Target, the L-amino acid N-acyltransferase YncA from Halobacteria (the sequence may be one domain of it): MIRNAREDDFPGIRTTVQESWIATYSDYLGTDTVRTHVTSNEFYHSEELKERLADSEGVVLVVDDDAAGIIGYLYLTWDTTASSYLDANEADLRHIYLHPDYYGEGIGTRLLERGLKTLPESIDRVKVLFHPKNDGARAFYAAKNFESSGLLDLDPSKVGMPSSNVDPPEMYVRDLRENPP
Starting binder, a nanobody: QVQLQESGGGLVQAGGSLRLSCAASGGRVKFQVMAWFRQAPGKAREFAAGIYRIDGSTDYEDSVKGRFTISRDNAKNTMYLQMNSLKPEDTAVYYCAADRDSRGNFIIFAWMYEYWGKGTQVTVSS

This is the structural model for those sequences.
């Protein structure tokens, strides 16, 4: 079921992420806004997905269900040269999504743990960013031995006013020496 | 370290034009999306215009559509904003923003952009 992604998976990946975004973000970003963006041609474009597969310092996994097709997607990368917040020996959990019909079945845990097992032995810590209003993500990462590292310290002048919908992302971190997969 | 640097801001009379530039330096990051946000005094930072790398498609806030044109030079990793028919309500600090992929960067949502410039002031006098 859990395996490396390939180009044939791209339509299934896109659909899974579309449905996950609609289920997750509609309540605080607005349903019409979310639907407009996830249905745009640019959302999870096949050429962008192809570039993620080509990331020599990354891994892309899917959950392939015999009946439903692609129901899960994960992208991990440890390319520190492209990151604003990774140190050496750290990895970035860029994406993890399940189709919302498959929540609560332990699939997300298996996908995450399988992804963590692919990391080079030199990687000691995994970082993830998510919207601070995403309570489901917070609960999931806390249950998977990630701990809060606070809000990502972006320059306040860059991210705007306190009263806007511009909230800094929340960072959680898993120490792989203490909590190996 | 990747850095974004805006230039081209200034003082201009209503009806005038300005061209903003945003240059990326300090790394070899492919930005899948780049955008301009603006923040007027006492207001929230708002999306103005955005552009995708792969197909060059663009999006604009309604109040600037037809007056502003966003473009990018992928070889130089540089984005431009041509602002025509400027109005006093266009007075703001304009920020360049960019991100490595478009999954979490709906072009209008500032909170999802990883990279930001320091901003450039545009002042439109009446």
């Amino acid at each position: 079921m859990i395996r490396n992604a390939r180009e044939d998976d791209f339509p299934g990946i896109r659909t899974t992420v579309q449905e996950s975004w609609i289920a997750t973000y509609s309540d605080y970003l607005g349903t019409d806004t979310v639907r407009t963006h996830v249905t745009s041609n640019e959302f999870y474009h096949s050429e962008e997905l192809k570039e993620r597969l080509a990331d020599s310092e990354g891994v892309v996994l899917v959950v392939d269900d015999d009946a439903a097709g692609i129901i899960g997607y994960l992208y991990l990368t440890w390319d520190t040269t492209a990151s604003s917040y990774l140190d050496a020996n750290e990895a970035d959990l860029r994406h993890i999504y399940l189709h919302p019909d498959y929540y609560g079945e332990g699939i997300g845990t298996r996908l995450l743990e399988r992804g963590l097992k692919t990391l080079p032995e030199s990687i000691d810590r995994v970082k993830v960013l998510f919207h601070p209003k995403n309570d489901g993500a917070r609960a999931f990462y806390a249950a998977k031995n990630f701990e809060s590292s606070g809000l990502l310290d972006l320059d306040p002048s860059k991210v705007g006013m306190p009263s806007s919908n511009v909230d800094p992302p929340e960072m959680y971190v898993r120490d792989l020496r203490e909590n190996p997969p | 370290q990747v850095q974004l640097q805006e230039s081209g801001g200034g003082l201009v009379q209503a009806g005038g034009s300005l061209r903003l530039s945003c240059a990326a330096s300090g790394g070899r990051v492919k930005f899948q999306v780049m955008a301009w946000f603006r923040q007027a005094p006492g207001k929230a930072r708002e999306f103005a215009a955005g552009i995708y790398r792969i197909d060059g498609s663009t999006d604009y806030e309604d109040s600037v559509k037809g007056r502003f044109t966003i473009s990018r030079d992928n070889a130089k990793n540089t984005m431009y904003l041509q602002m025509n028919s400027l109005k006093p309500e266009d007075t703001a600090v304009y920020y360049c923003a960019a991100d490595r992929d478009s999954r979490g960067n709906f072009i209008i949502f500032a909170w999802m952009y990883e990279y930001w410039g320091k901003g450039t002031q545009v002042t439109v006098s009446s």

Residue numbers run sequentially along each chain shown, not by an antibody scheme. All structures and binding outcomes below are computed by a model; none is measured.

The site on the target combines three kinds of surface. One is an acidic helical stretch, with Glu47, Glu48 and Glu51 close to Glu42. Another is a more apolar patch around Trp21, Leu29, Thr33 and His37. The third is a strand and loop region with Ala82, Ser83, Ser84, Asp92, Arg94 and His95.

In the starting model, the binder's CDR1 and CDR2 face the acidic stretch. Lys30 and Arg53 form salt bridges with target Glu51, and Ile54 lies against His45, Glu47 and Glu48. The long CDR3 covers the rest: Asp101 pairs with target Arg94, Phe106 sits on Trp21 and His37, and Glu114 hydrogen-bonds to Ser84. This design is the first parent.

**Round 1: I54K and A110V**

The substitutions are I54K in CDR2 and A110V in CDR3. Ile54 lies against target His45, Glu47 and Glu48, while Ala110 touches Val166. The I54K and A110V variant will, by prediction, lose a large amount of affinity for the target, so the parent stays. The model settles on no reliable placement for either new side chain. Lysine gives up the apolar surface of isoleucine, which may matter, but its charge should suit nearby glutamates, so the contacts leave the size of the loss unexplained.

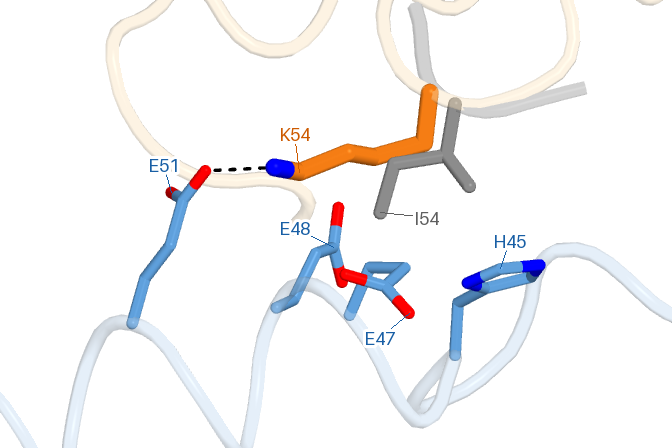
I54K in close-up, with the old side chain gray, the new one orange and target residues His45, Glu47, Glu48 and Glu51 blue. Only one of the repeated predictions is pictured each time, with dashes for its possible hydrogen bonds; the text counts only contacts that most of the models share.

**Round 2: Q32M and D101Y**

The substitutions are Q32M in CDR1 and D101Y in CDR3. Gln32 touches target Glu48 and hydrogen-bonds to Glu51. Asp101 forms a salt bridge with Arg94 and a hydrogen bond to His95, though it also sits near the like-charged Glu48. Per the model, binding after Q32M and D101Y moves sharply downward relative to the parent, which is retained. Neither new residue is placed with confidence. A plausible reason is lost polarity: methionine cannot replace glutamine's hydrogen bond, and tyrosine cannot replace aspartate's salt bridge.

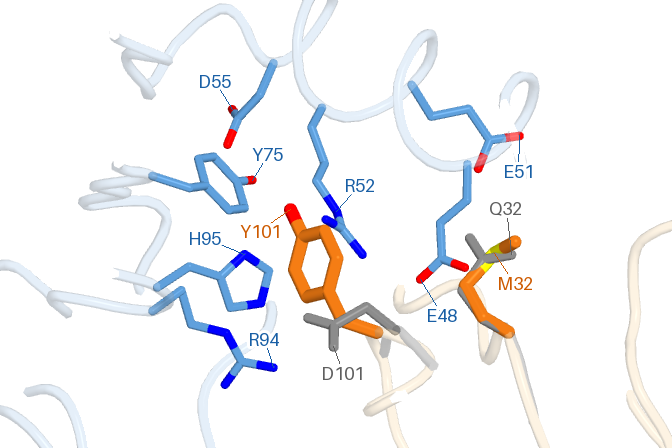
Q32M and D101Y laid onto the earlier design's pose, with target residues Glu48, Glu51, Arg52, Asp55, Tyr75, Arg94 and His95.

**Round 3: Y52I**

The single substitution is Y52I in CDR2, where Tyr52 rests against target Glu42. The Y52I variant should bind the target less tightly than the parent, which carries on unchanged. Ile52 still touches Glu42, but binder Ser57 loses its hydrogen bond to that same residue. Asn105 gains contact with Glu42, and Tyr115 gains a hydrogen bond to the backbone of Ser83. Isoleucine is purely aliphatic, so it probably suits a charged neighbor less well than tyrosine, which has a polar hydroxyl.

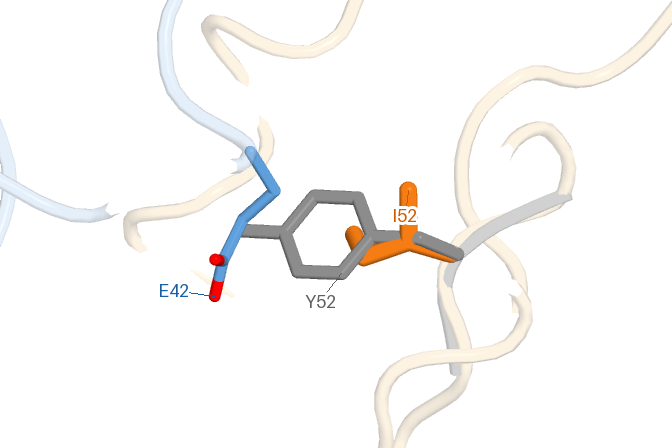
Y52I in close-up beside target Glu42.

**Round 4: F109Y and M112F**

The substitutions are F109Y and M112F, both in CDR3. Phe109 lies against target Leu29 and Thr33, and Met112 against Trp21. Predicted affinity after F109Y and M112F stands above that of the parent, and the double variant becomes the new parent. Tyr109 has no steady contact with the target, whereas Phe112 reaches Leu129, Leu154 and Pro169. Arg45 and Arg100 also gain hydrogen bonds to the backbones of Gly160 and Ala82. The apolar surface found by Phe112 is a likely contributor, but the pair is not separated here.

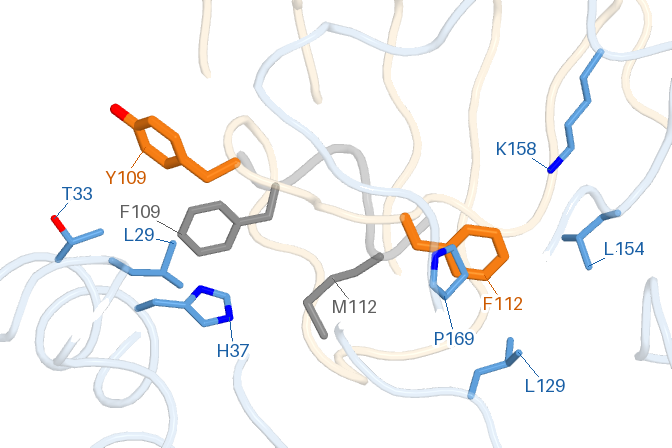
F109Y and M112F in close-up, with target residues Leu29, Thr33, His37, Leu129, Leu154, Lys158 and Pro169.

**Round 5: D101E and G104E**

The substitutions are D101E and G104E in CDR3. Asp101 holds its salt bridge with target Arg94, and Gly104 makes only slight contact with Trp21. The D101E and G104E variant will, by prediction, lose much of its affinity for the target, and the parent stays in place. Neither glutamate has a reliable modelled position. Because D101E keeps the negative charge, charge alone may not be enough at 101, and the longer side chain may fit poorly. The added charge and bulk at 104 could equally be responsible.

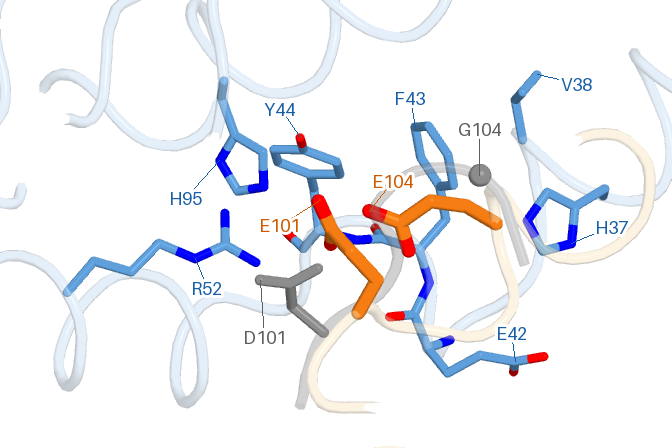
D101E and G104E laid onto the earlier design's pose, with target residues His37, Val38, Glu42, Phe43, Tyr44, Arg52 and His95.

**Round 6: R103L**

The single substitution is R103L in CDR3. Arg103 hydrogen-bonds to target Tyr85 but sits near Arg94, which carries the same charge. Per the model, binding after R103L moves neither up nor down to any clear degree, and the parent is kept. Leu103 settles among Val17, Phe43, Tyr44, Tyr73, His95 and Tyr97. Elsewhere, Phe106 gains contact with Thr33, while Arg45 loses its hydrogen bond to the Gly160 backbone. The new apolar contacts probably offset the lost polar ones.

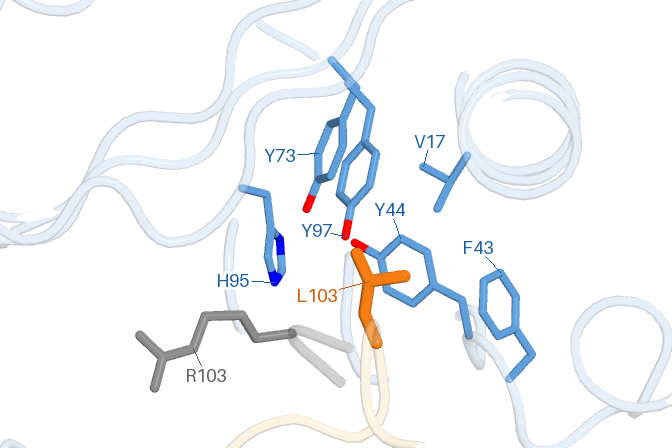
R103L, with the old binder laid onto the new pose, near target residues Val17, Phe43, Tyr44, Tyr73, His95 and Tyr97.

**Round 7: D101S and Y115F**

The substitutions are D101S and Y115F in CDR3. Asp101 forms the salt bridge with target Arg94. Tyr115 touches Ser84 and hydrogen-bonds to the backbone of Ala82. The D101S and Y115F variant should bind the target less tightly than the parent, which remains. Ser101 is left with only marginal contact with Glu48, Arg52, Arg94 and His95, and Phe115 keeps Ser84 but not the hydrogen bond. Serine has no charge to pair with Arg94, a likely part of the loss, though this round does not separate the two substitutions.

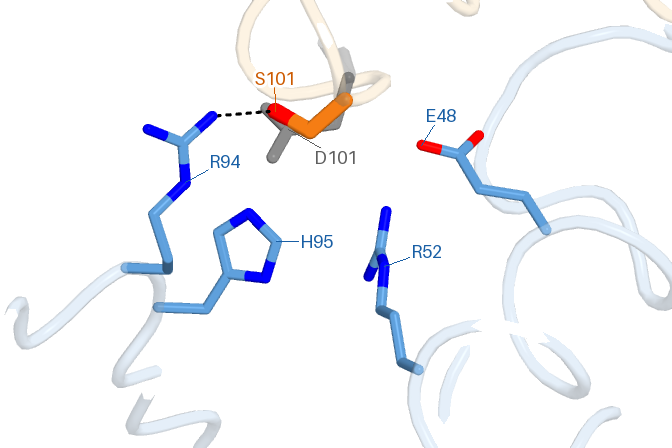
D101S in close-up, with target residues Glu48, Arg52, Arg94 and His95.

**Round 8: S57N and G104I**

The substitutions are S57N in CDR2 and G104I in CDR3. In the parent, Ser57 makes slight contact with target Glu42, and Gly104 with Trp21. Predicted affinity after S57N and G104I stands below that of the parent, so neither is carried forward. Asn57 does hydrogen-bond to Glu42, while Ile104 only grazes His37. Asn105 and Phe106 also gain contacts with His37. Since the listed contacts mostly increase, they do not explain the decline.

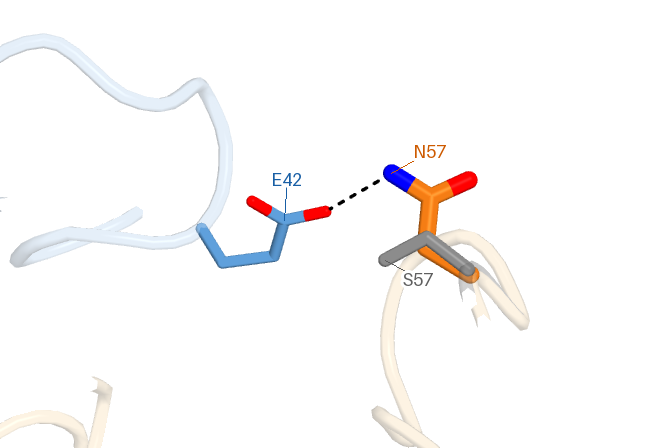
S57N in close-up beside target Glu42.

**Round 9: D55T**

The single substitution is D55T in CDR2. Asp55 sits close to target Glu42, and both are negatively charged. The D55T variant will, by prediction, gain affinity for the target, and it becomes the new parent. Thr55 touches Glu42 and hydrogen-bonds to it. Asp101 adds a salt bridge with Arg52, and Phe106 gains contact with Thr33. The likely reason is that a repulsive pairing gives way to a neutral, polar one.

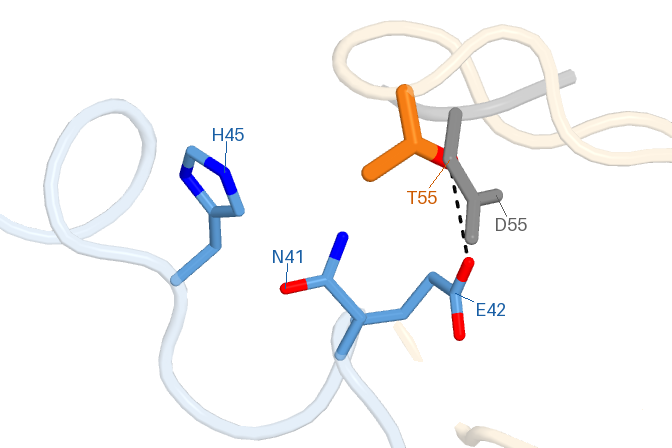
D55T in close-up, with target residues Asn41, Glu42 and His45.

**Round 10: I54V and G104D**

The substitutions are I54V in CDR2 and G104D in CDR3. Ile54 lies against target His45, Glu47 and Glu48, and Gly104 has no steady contact. Per the model, binding after I54V and G104D moves downward relative to the parent, which is retained. Val54 keeps His45 and Glu47 but loses Glu48. Asp104 touches Trp21 and hydrogen-bonds to Tyr97. Valine's smaller side chain may cover less of the helix, but the effect of Asp104 cannot be told apart from it.

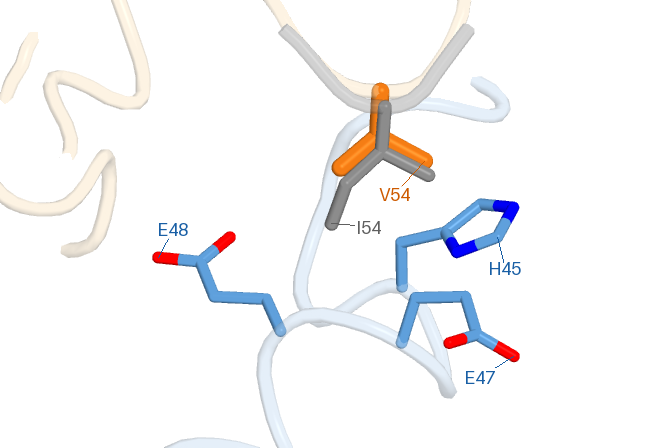
I54V in close-up, with target residues His45, Glu47 and Glu48.

**Round 11: T55L and D101I**

The substitutions are T55L in CDR2 and D101I in CDR3. Thr55 touches and hydrogen-bonds to target Glu42. Asp101 forms salt bridges with Arg52 and Arg94 and a hydrogen bond to His95. The T55L and D101I variant should bind the target less tightly than the parent, which stands. Leu55 contacts Asn41, Glu42 and His45, and Ile101 contacts Tyr75, Ala82 and Arg94. Arg100, however, loses its salt bridge with Asp92. Apolar contact probably does not repay the lost charge pairing, although the pair leaves each share unknown.

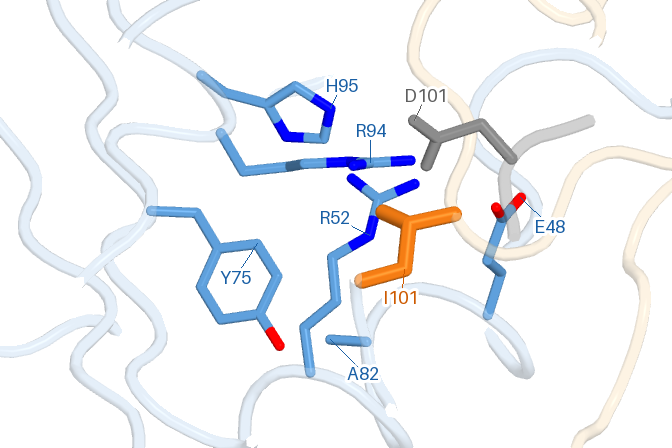
D101I in close-up, with target residues Glu48, Arg52, Tyr75, Ala82, Arg94 and His95.

**Round 12: D101F and N105H**

The substitutions are D101F and N105H in CDR3. Asp101 has the same salt bridges with target Arg52 and Arg94, and Asn105 makes slight contact with His37. Predicted affinity after D101F and N105H stands below that of the parent, which is unchanged. Phe101 rests on Tyr75, Arg94 and His95, while His105 gains Thr36, His37 and Ser40. Phenylalanine keeps contact with Arg94 but cannot neutralize its charge, a plausible cause of the drop.

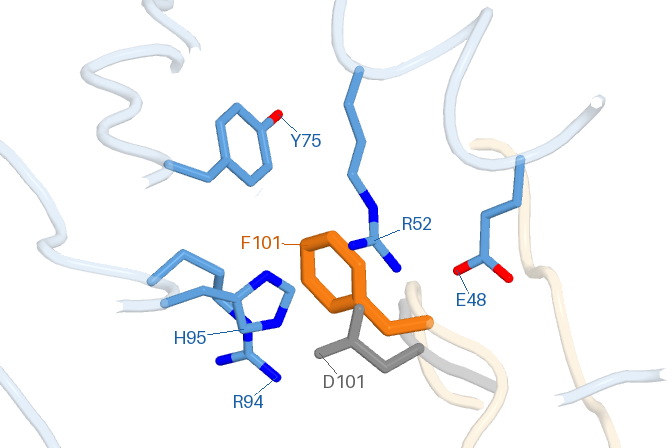
D101F in close-up, with target residues Glu48, Arg52, Tyr75, Arg94 and His95.

**Round 13: Y109F and Y115F**

The substitutions are Y109F, which restores the starting residue, and Y115F, both in CDR3. Tyr109 has no steady target contact. Tyr115 touches Ser84 and hydrogen-bonds to the backbone of Ala82. The Y109F and Y115F variant will, by prediction, gain affinity for the target, and it becomes the new parent. Phe109 contacts Thr33, and Phe115 contacts Ser83 and Ser84. Both substitutions remove a hydroxyl and keep the ring, so a less polar aromatic surface may suit this region, but neither is credited alone.

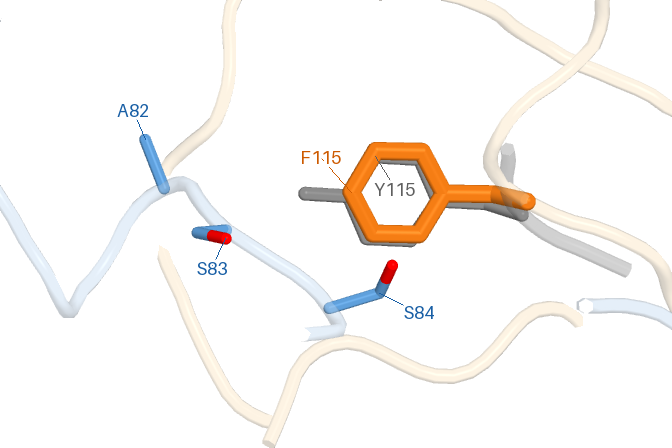
Y115F in close-up, with target residues Ala82, Ser83 and Ser84.

**Round 14: R103L and E114D**

The substitutions are R103L and E114D in CDR3. Arg103 touches target His95 near the like-charged Arg94. Glu114 hydrogen-bonds to Ser84 and its backbone and also touches Tyr85 and Leu154. Per the model, binding after R103L and E114D moves downward relative to the parent, which is kept. The binder shifts on the target. Asp114 keeps the Ser84 hydrogen bonds but loses Tyr85 and Leu154, and Leu103 is left with a backbone hydrogen bond to His37. Aspartate's shorter side chain may reach less of the surface, though the shift clouds the comparison.

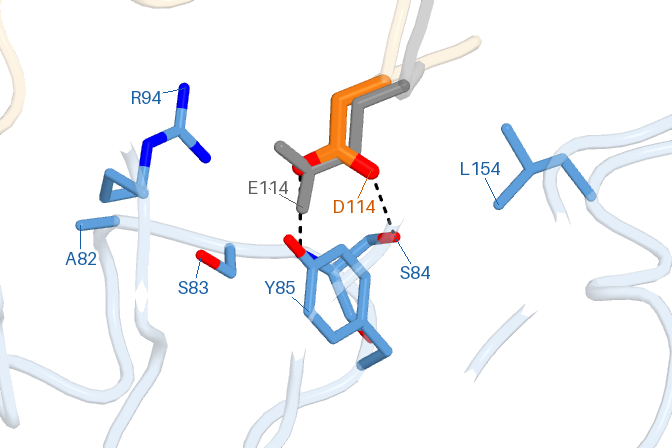
E114D in close-up, with target residues Ala82, Ser83, Ser84, Tyr85, Arg94 and Leu154.

**Round 15: V29A and G104V**

The substitutions are V29A in CDR1 and G104V in CDR3. Val29 lies against target Ala82, and Gly104 makes slight contact with Trp21. The V29A and G104V variant should bind the target about as well as the parent, which is retained. Ala29 still touches Ala82, and Val104 only grazes His37. Arg103 gains contact with Trp21, while Arg100 loses a hydrogen bond to Tyr85. The small changes in contact fit the level result.

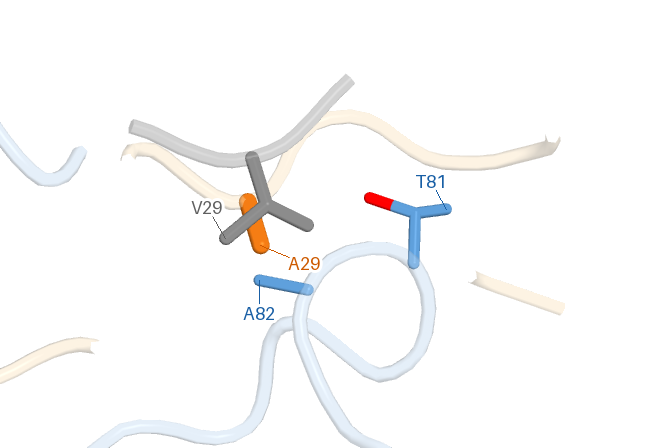
V29A in close-up, with target residues Thr81 and Ala82.

**Round 16: S57R and R100Y**

The substitutions are S57R in CDR2 and R100Y in CDR3. Ser57 hydrogen-bonds to target Glu42. Arg100 forms a salt bridge with Asp92, hydrogen-bonds to Tyr85 and the Ala82 backbone, and touches Ser83 and Arg94. Predicted affinity after S57R and R100Y stands below that of the parent, which stays. Arg57 forms a salt bridge with Glu42, but Tyr100 retains only Ala82, and Lys30 loses its salt bridge with Glu51. Tyrosine cannot pair with Asp92 as arginine does, which probably outweighs the gain at 57.

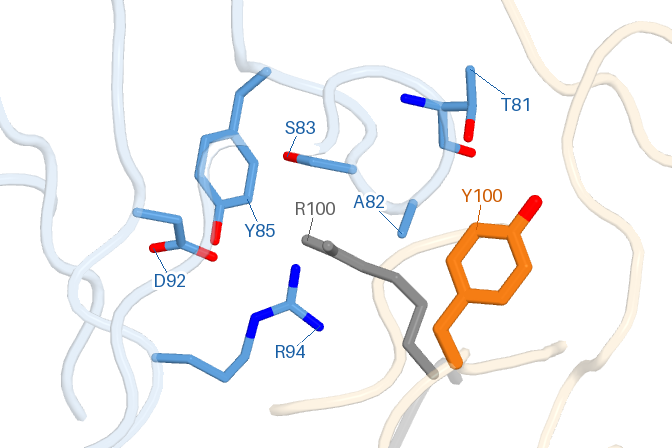
R100Y in close-up, with target residues Thr81, Ala82, Ser83, Tyr85, Asp92 and Arg94.

**Round 17: R53K and S102G**

The substitutions are R53K in CDR2 and S102G in CDR3. Arg53 forms a salt bridge with target Glu51, and Ser102 makes a backbone hydrogen bond to Glu48. The R53K and S102G variant will, by prediction, lose affinity for the target, so the parent is not replaced. Lys53 makes only slight contact with Glu51, and Lys30 loses its salt bridge there as well. Gly102 keeps the backbone hydrogen bond. Weaker charge pairing at Glu51 is the likeliest reason, although S102G may contribute.

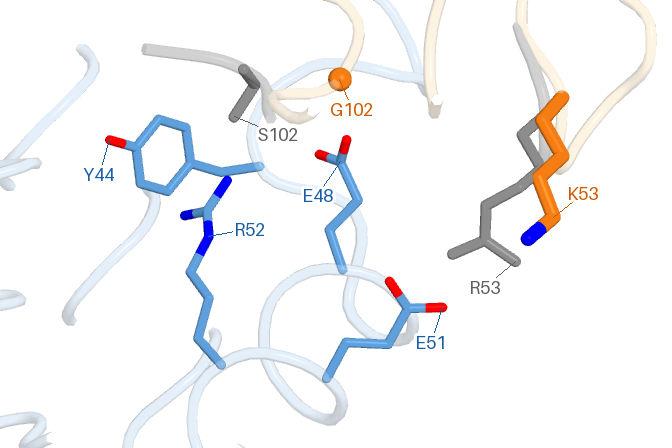
R53K and S102G in close-up, with target residues Tyr44, Glu48, Glu51 and Arg52.

**Final design and what the target favors**

The best design is the round 13 variant, which differs from the start by D55T, M112F and Y115F. Its predicted binding is far stronger than that of the starting design.

Final binder: QVQLQESGGGLVQAGGSLRLSCAASGGRVKFQVMAWFRQAPGKAREFAAGIYRITGSTDYEDSVKGRFTISRDNAKNTMYLQMNSLKPEDTAVYYCAADRDSRGNFIIFAWFYEFWGKGTQVTVSS

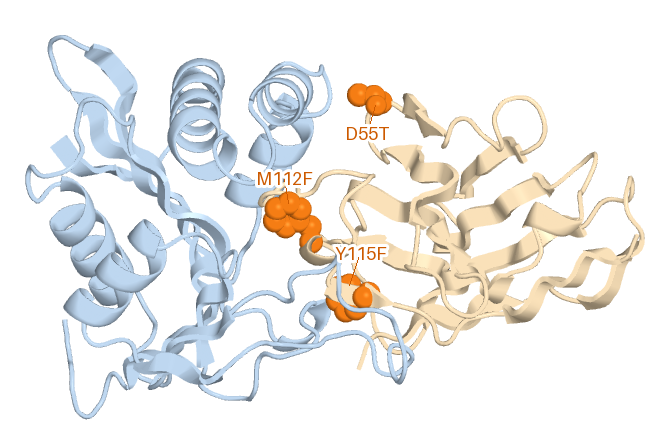
The whole final complex, with the target pale blue, the binder pale orange and the side chains that differ from the start shown as orange spheres.

The predictions favor a binder that matches charge at the edges of this site and places aromatic rings between them. Against the acidic stretch, they favor basic residues at 30 and 53, facing Glu51, and a small polar residue at 55, facing Glu42. D55T, tested alone, gives the clearest lesson: avoid an acid there. Tyr52 is also favored over isoleucine in a direct test. Ile54 looks useful, since lysine and valine both appear in weaker pairs, but neither was tried alone.

In CDR3, Asp101 is the most consistent position. Tyrosine, glutamate, serine, isoleucine and phenylalanine all accompany predicted losses, always with a second substitution. The serine case is the most telling, because its partner, Y115F, later appears in an improved pair. Arg100, facing Asp92, and Glu114, at Ser84, also seem worth keeping, on thinner evidence.

Phenylalanine at 109, 112 and 115 belongs to the best design, though no round isolates any of the three. Position 103 tolerates leucine in one background, and 29 tolerates alanine alongside G104V. Acidic residues or isoleucine at 104 occur only in weaker pairs, so they are best treated with caution. Finally, added contacts do not guarantee a gain: S57N and S57R both strengthen the link to Glu42, yet each belongs to a pair predicted to bind less tightly.